The target is a protein of the DUF1877 family, or possibly a single domain of one, and the binder is a nanobody of 117 residues.

Target sequence: MGVLFDYFRAPDGETALRLLDQGDGVPHGPTTVGGGVDALDGKGIEPQVILGRLVGLILDVPWSLDLVETVEVWPPEETRPKSVEDWERLPEDSPWHTGPSLDELSDRIRDAFADADDHALPAIADQWTRIEEFGGHVDATSALRFVESLVALARRARRADDHLYCWMCL

Starting nanobody: QVQLVESGGGLVQPGGSLRLSCAASRSISIFTIVGWYRQAPGKERESVASHLPSGTTIYADSVKGRFTISRDNAKNTVYLQMNSLKPEDTAVYYCTTLDLRQKSESWGQGTQVTVSS

A model of the two together, with the target as the first chain:
């Protein structure tokens, strides 16, 4: 059982939430809200670890857990549990526990992809297929298609002065 | 921090099987990487298997095809099925979690696996 991940662009977090709202107060997947959202299906591509390894390759830096900086748009940051005790009191169905969640990626991540050299992408994608997290199950052609799509999304975002967002849900 | 308790270790002959269990004191969030590490005497701790939030499983090359990590959400339990055991698998095995939202890491106290004739 896996968590779904989708990447999309929007001008700000408030707009991102409105784009994903279907009247029930929780963000829905950008590919399921009836169109109009410029989104990329990120199936299997988790932002901190798996996408983070790609960001490390593009920026030529070692991967670290904090390389992909995000700000939570949903659940609202002010509702984040503030102590170990508050985390322990969370209901089993709290979105801090089960999602959905919506994160805004730092503009440095958008810009890393937008500035990527197209001629370098095949080698970068090939290296990315070799990370332990893929276990040899992702082929270079599929990886390159995803990288190219994300670079294109990031370039559209930067041209529009948009941010990148990641929607996550069980 | 969530409390983790491993069980299921023991002495087994080469070629045998064991199933390790890791009971968590509370439900593990969907934003959590769960995993198994091991440490043999005189060696550095090494990753054995991980289960990512995406559902992806990762294995050390030395255990691929022999070990399987799995998760039972209803029981708040993580498993490591170990088949075709070798003397080289002898180690203390630790269950771990890393919650990517809380940015907190938890480790069990370990369970000994000994593979010996």
């Amino acid at each position: 059982m896996g968590v779904l991940f989708d990447y999309f662009r929007a001008p700000d977090g408030e707009t991102a939430l409105r784009l994903l709202d279907q009247g029930d107060g929780v963000p829905h997947g950008p590919t399921t809200v009836g169109g109009g959202v410029d989104a990329l299906d990120g199936k299997g591509i988790e932002p901190q670890v798996i996408l983070g390894r790609l960001v490390g390759l593009i920026l030529d830096v070692p991967w670290s857990l904090d390389l992909v900086e995000t700000v939570e748009v949903w659940p609202p940051e002010e509702t984040r549990p503030k102590s170990v005790e508050d985390w322990e009191r969370l209901p089993e169905d709290s979105p801090w526990h089960t999602g959905p969640s919506l994160d805004e990626l730092s503009d440095r991540i958008r810009d890393a992809f937008a500035d990527a050299d197209d001629h370098a992408l095949p080698a970068i994608a090939d290296q990315w297929t070799r990370i332990e997290e893929f276990g040899g199950h992702v082929d270079a052609t599929s990886a390159l298609r995803f990288v190219e799509s994300l670079v294109a999304l990031a370039r559209r975002a930067r041209r529009a002065d948009d941010h990148l967002y990641c929607w996550m849900c069980l | 921090q969530v409390q983790l308790v491993e069980s299921g270790g023991g002495l087994v002959q080469p070629g045998g099987s064991l199933r390790l269990s890791c009971a968590a004191s509370r439900s593990i969030s969907i934003f959590t990487i769960v995993g198994w590490y091991r440490q043999a005497p005189g060696k550095e701790r090494e990753s054995v298997a991980s289960h990512l939030p995406s559902g992806t499983t990762i294995y050390a090359d030395s255990v691929k095809g022999r070990f399987t990590i799995s998760r039972d959400n209803a029981k708040n339990t993580v498993y490591l099925q170990m088949n075709s055991l070798k003397p080289e698998d002898t180690a203390v095995y630790y269950c771990t979690t890393l919650d990517l939202r809380q940015k907190s890491e938890s480790w069990g106290q370990g369970t000994q696996v000994t593979v010996s004739s």

The site spans helices, strands and loops of the target. It offers aromatic side chains at W87, W96 and H97, a strand surface around S101 and M168, aliphatic groups at V49, I50 and L65, and acids that include E46, D66, E72, D103, E132 and E133. Residues are numbered sequentially along each chain, without an antibody numbering scheme.

All structures and binding effects described here come from computation, and none has been measured. Each mutant is built on and compared with the baseline, the best design up to that point, which at first is the starting nanobody.

## R26Q

The CDR1 mutation R26Q is predicted to impair binding. In the baseline, R26 hydrogen-bonds to the backbone of target W87 and lies against target E88. Glutamine can also donate a hydrogen bond, but it is shorter and uncharged, so it may suit this acidic spot less well. The mutant cannot be placed reliably on the target, which leaves its own contacts unknown.

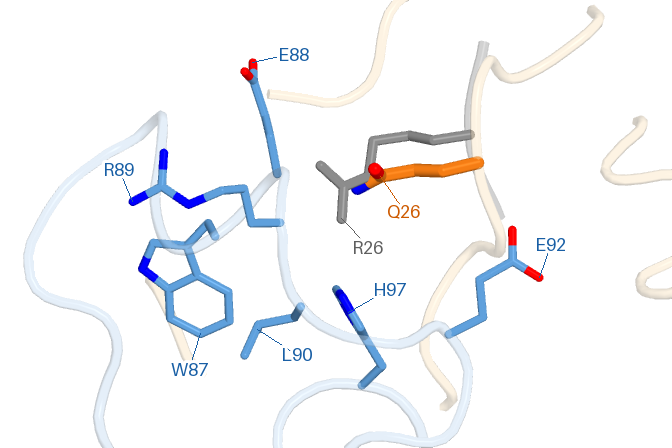
R26Q beside target W87 and E88, with the old side chain in gray, the new one in orange and target residues in blue. The close-ups each come from a single predicted structure, whose polar contacts are dashed; the text goes by what most predictions agree on, which may be fewer bonds.

## Q102L

With Q102L in CDR3, the modelled interaction gets weaker. Q102 rests against target W87, and although leucine might seem a natural partner for an indole ring, no dependable complex emerges. The polar amide may matter here, but the original contact alone does not explain the result.

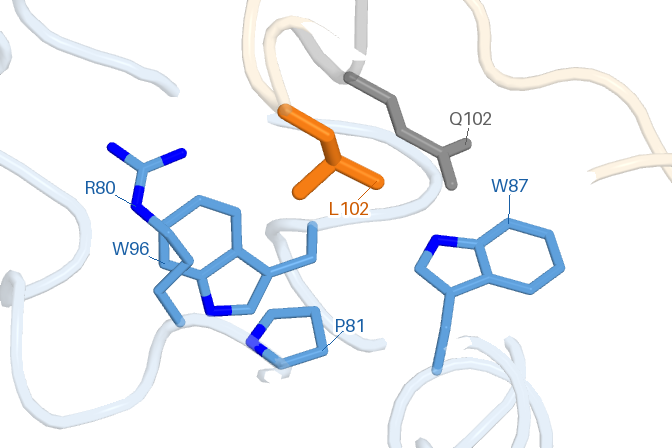
Q102L with target R80, P81, W87 and W96.

## R26Y and L100M

Combining R26Y in CDR1 with L100M in CDR3 makes predicted binding weaker. The first mutation removes the arginine that meets target W87 and E88, while the second puts a flexible, unbranched chain in place of the leucine touching target E46. The mutant's position is uncertain and the two effects cannot be separated, though the result is consistent with that of R26Q.

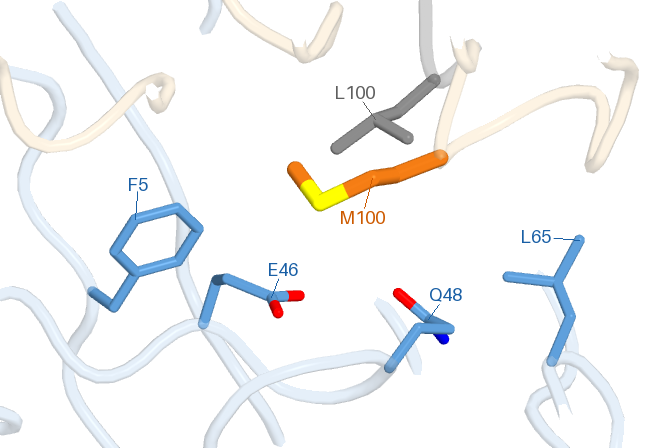
L100M with target F5, E46, Q48 and L65.

## S27Y

S27Y in CDR1 makes the modelled interaction stronger. The serine only grazes target E92 and H97, whereas the tyrosine lies against target P81, S83 and W87 and hydrogen-bonds to W87 and the backbone of W96. A broad ring with a polar tip plausibly suits this proline and tryptophan surface, which serine is too small to cover.

The nanobody also shifts on the target. Binder F31 gains contact with target W96, S54 with V3, and N73 with W87. In exchange, binder R26 leaves target E88, and I30 loses both its contact with V3 and its backbone hydrogen bond to H97. The gain may therefore reflect the whole rearrangement. This mutant becomes the baseline.

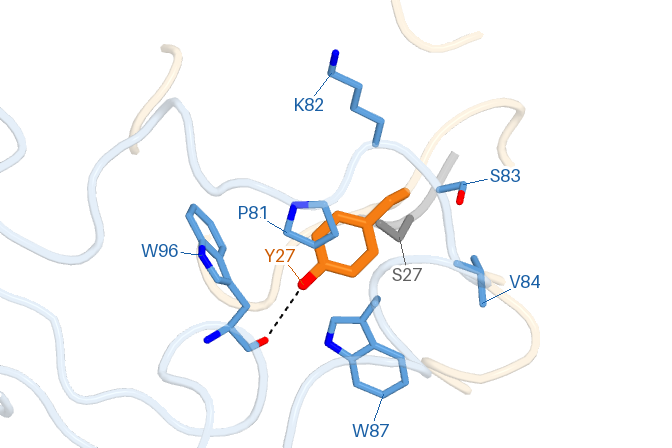
S27Y near target P81, S83, W87 and W96, with the old binder laid onto the new pose.

## F31Y and I33K

Together, the CDR1 mutations F31Y and I33K are predicted to improve binding. F31 touches target W96, S101 and M168; the tyrosine keeps the latter two and adds a hydrogen bond to S101. I33 only brushes target V49, and K33 finds no persistent partner.

Elsewhere, binder L100 gains contact with target V49, Q102 hydrogen-bonds to E72, and K103 to the backbone of L65. Contacts from binder Y27 to target S83, S54 to V3 and N73 to W87 disappear. The new bond to S101 is an appealing explanation, but neither mutation is tested alone, and lysine could act indirectly. Both are carried forward.

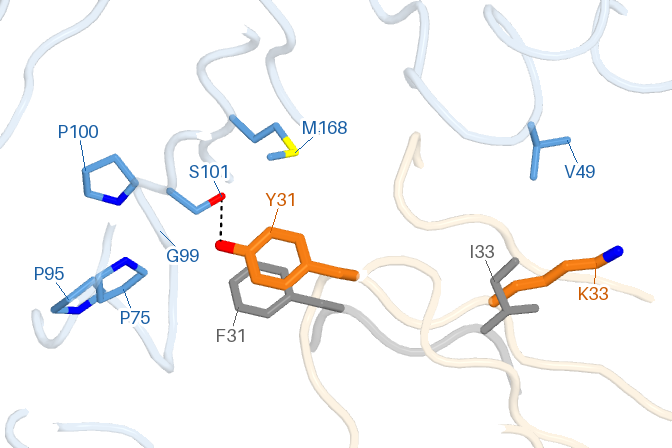
F31Y and I33K with target V49, S101 and M168.

## L98F

Predicted binding is much weaker with L98F in CDR3. Phenylalanine touches target L65 just as leucine does, but binder L52 loses contact with target V49, and binder K103 loses its hydrogen bond to the L65 backbone. The larger, rigid ring probably disturbs the neighbouring fit without gaining a new partner.

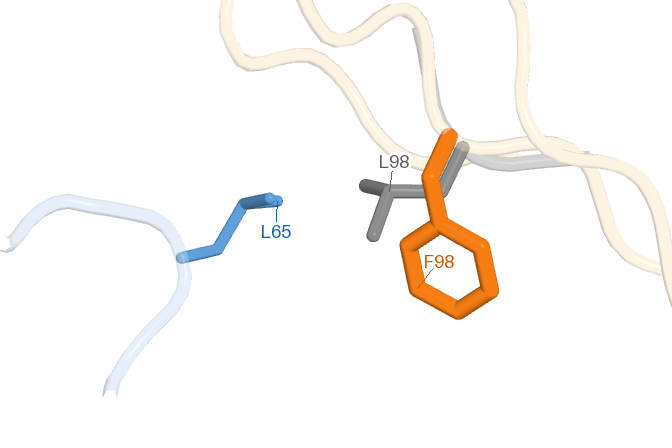
L98F beside target L65.

## L100Y and R101N

The adjacent CDR3 mutations L100Y and R101N greatly weaken the modelled interaction. In the baseline, L100 sits against target Q48 and V49. R101 lies along target E72, forms salt bridges with E72 and D103, and hydrogen-bonds to the backbone of W74, despite the nearby positive charge of target R80.

Asparagine has neither the reach nor the charge for those salt bridges, and tyrosine may crowd the leucine's site. With no reliable model of the complex, either or both could be responsible.

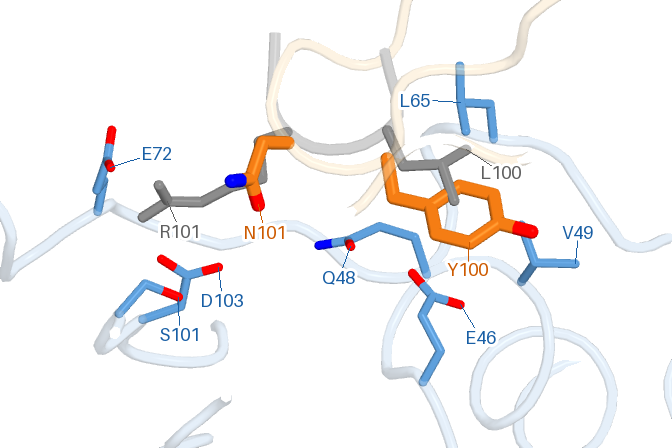
L100Y and R101N with target Q48, V49, E72 and D103.

## R101H and K103T

Pairing R101H with K103T, also in CDR3, is predicted to impair binding severely. Histidine is shorter than arginine and mostly neutral, a poor substitute beside target E72 and D103. Threonine lacks the long chain that lets K103 lie against target L65 and hydrogen-bond to the backbones of L65 and V68. The binding mode becomes uncertain, and the loss cannot be assigned to one mutation.

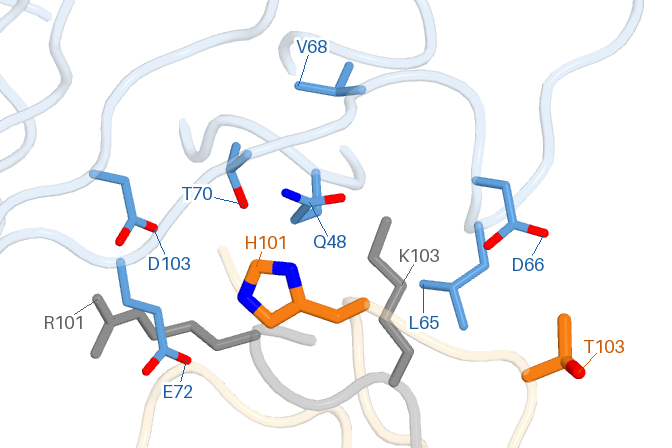
R101H and K103T near target L65, V68, E72 and D103, with the mutant laid onto the baseline pose.

## Y27M and S54M

When Y27M in CDR1 accompanies S54M in CDR2, predicted binding is far weaker. Methionine at 27 gives up the flat ring that meets target P81 and W87. S54 has only glancing contact with target G2, V3, F5, G44, E46 and I50, so a longer chain could either fill space or collide. The complex is too poorly defined to show which, or to divide the loss between the mutations.

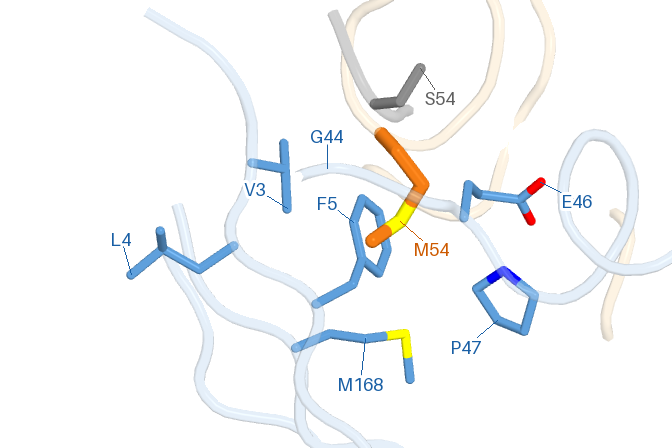
S54M near target V3, F5, G44 and E46, with the mutant laid onto the baseline pose.

## L98T

L98T in CDR3 leaves predicted binding essentially unchanged. Threonine keeps the contact with target L65 despite being smaller and more polar. Taken with L98F, this suggests that avoiding bulk matters more here than maximising hydrophobic surface. The baseline retains leucine.

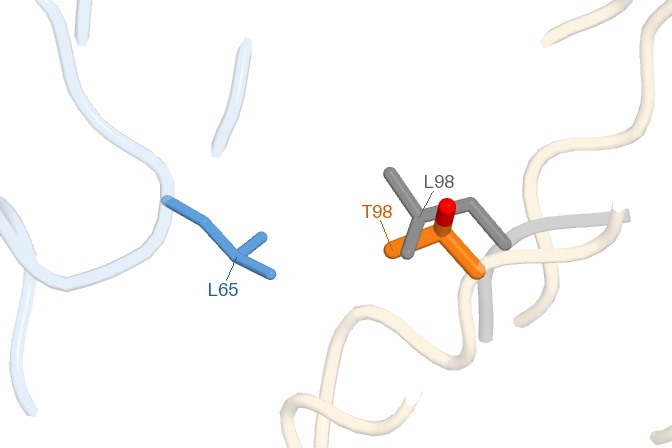
L98T beside target L65.

## Y27L

With Y27L alone in CDR1, the modelled interaction gets much weaker. Leucine is hydrophobic, but it lacks the flat face that tyrosine presents to target P81 and W87, as well as its hydroxyl. No trustworthy bound arrangement is found. This single mutation shows how much the modelled complex depends on the side chain at 27.

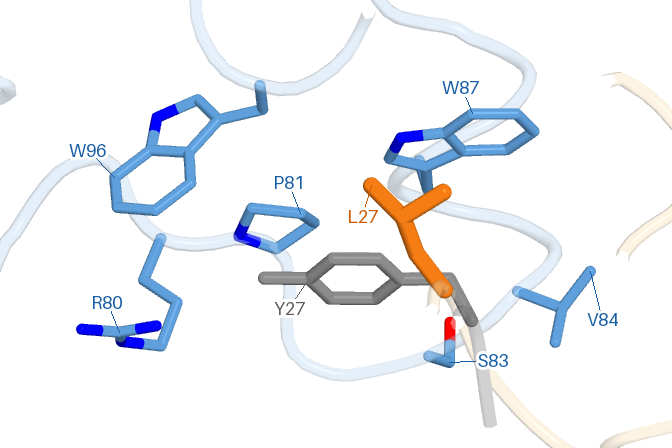
Y27L near target P81, W87 and W96, with the mutant laid onto the baseline pose.

## Y27L and S54E

Making Y27L together with S54E in CDR2 also leaves predicted binding far weaker. The tyrosine against target P81 and W87 is again removed, and the mutant has no well-defined placement. Glutamate at 54 might be repelled by target E46, but Y27L causes a large loss by itself, so the result shows only that S54E does not rescue it.

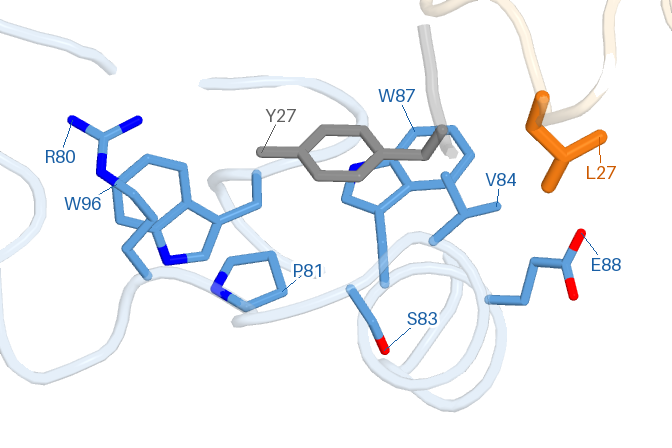
Y27L with target P81, V84, W87 and W96.

## Y31L

Y31L in CDR1 is predicted to impair binding sharply. Y31 covers target S101 and M168 and hydrogen-bonds to S101. The leucine side chain cannot make that bond and offers a smaller, nonplanar surface. Either deficit could matter, though the mutant's complex is too uncertain to inspect.

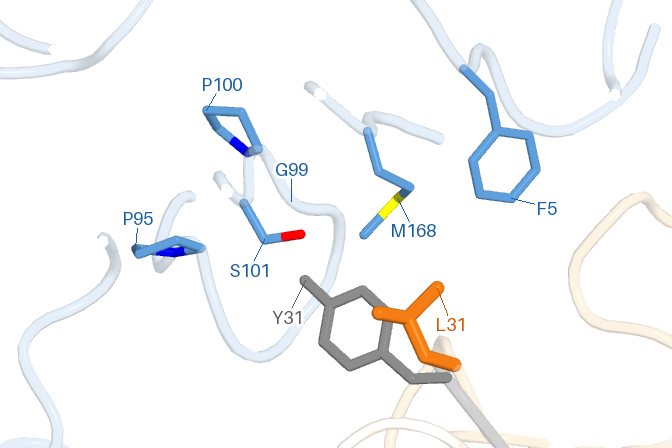
Y31L with target G99, P100, S101 and M168.

## Y31W

At the same position, Y31W gives stronger predicted binding. Tryptophan preserves the contacts with target S101 and M168, including a hydrogen bond to S101, and extends to P75 and W96. Neighbouring binder I30 also gains contact with target H97. Set against the leucine result, this suggests that the site favours a wide aromatic surface with a hydrogen-bonding group. W31 joins the baseline.

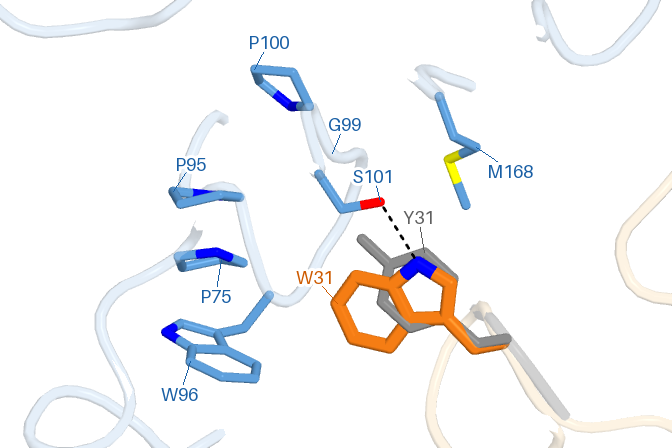
Y31W with target P75, W96, S101 and M168.

## Y27F and R101Y

With Y27F in CDR1 and R101Y in CDR3, the modelled interaction weakens greatly. Phenylalanine retains a ring for target P81 and W87 but drops the hydroxyl. Tyrosine at 101 cannot replace the arginine's salt bridges to target E72 and D103, and may also forfeit its hydrogen bonds to the backbones of W74 and L102.

The lost charge is a plausible cause. However, the mutant cannot be positioned with confidence, and whether phenylalanine alone would serve at 27 remains open.

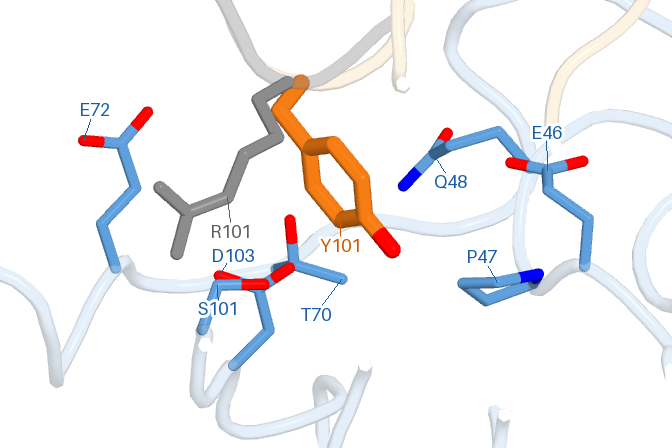
R101Y near target E72, S101 and D103, with the mutant laid onto the baseline pose.

## The resulting design

The best design overall is the Y31W mutant, which differs from the starting nanobody by S27Y, F31W and I33K. Its predicted binding is far stronger than that of the start, and its interface is modelled with confidence.

Final sequence: QVQLVESGGGLVQPGGSLRLSCAASRYISIWTKVGWYRQAPGKERESVASHLPSGTTIYADSVKGRFTISRDNAKNTVYLQMNSLKPEDTAVYYCTTLDLRQKSESWGQGTQVTVSS

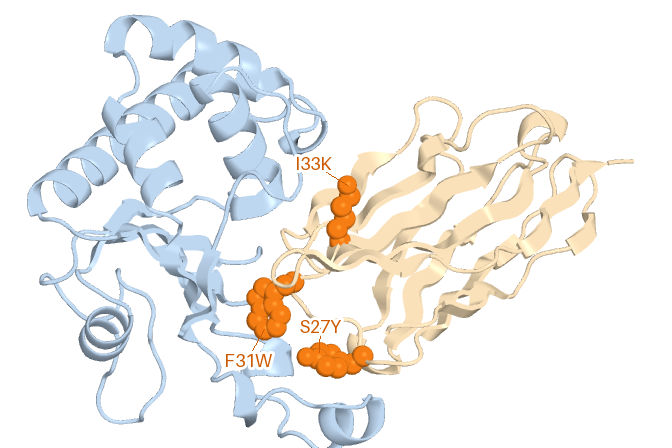
The whole final complex, with the target in pale blue, the binder in pale orange and the side chains that differ from the start as orange spheres.

The predictions favour large aromatic side chains in CDR1: tyrosine at 27 against target P81 and W87, and tryptophan at 31 across P75, W96, S101 and M168, with a hydrogen bond to S101. Between them, binder I30 meets target H97, T98, M168 and L170. In CDR2, binder L52 touches target V49, I50 and E133, while T56 lies against E133 and I58 against E132 and E133, although none of these supporting positions is varied.

In CDR3, the models favour keeping long, basic side chains: R101 for target E72 and D103, and K103 for Q48 and the backbones of L65 and V68. They also favour keeping binder L100 against target Q48 and V49, though the evidence for these CDR3 positions comes from paired mutations. Position 98 accepts leucine or threonine beside target L65.

The predictions argue against leucine at 27 or 31, a bulky ring at 98, and combinations that remove the charge at 101. In the starting pose they also disfavour R26Q and Q102L. Added hydrophobic bulk appears useful to this target only where it covers more surface while preserving the polar contacts around it.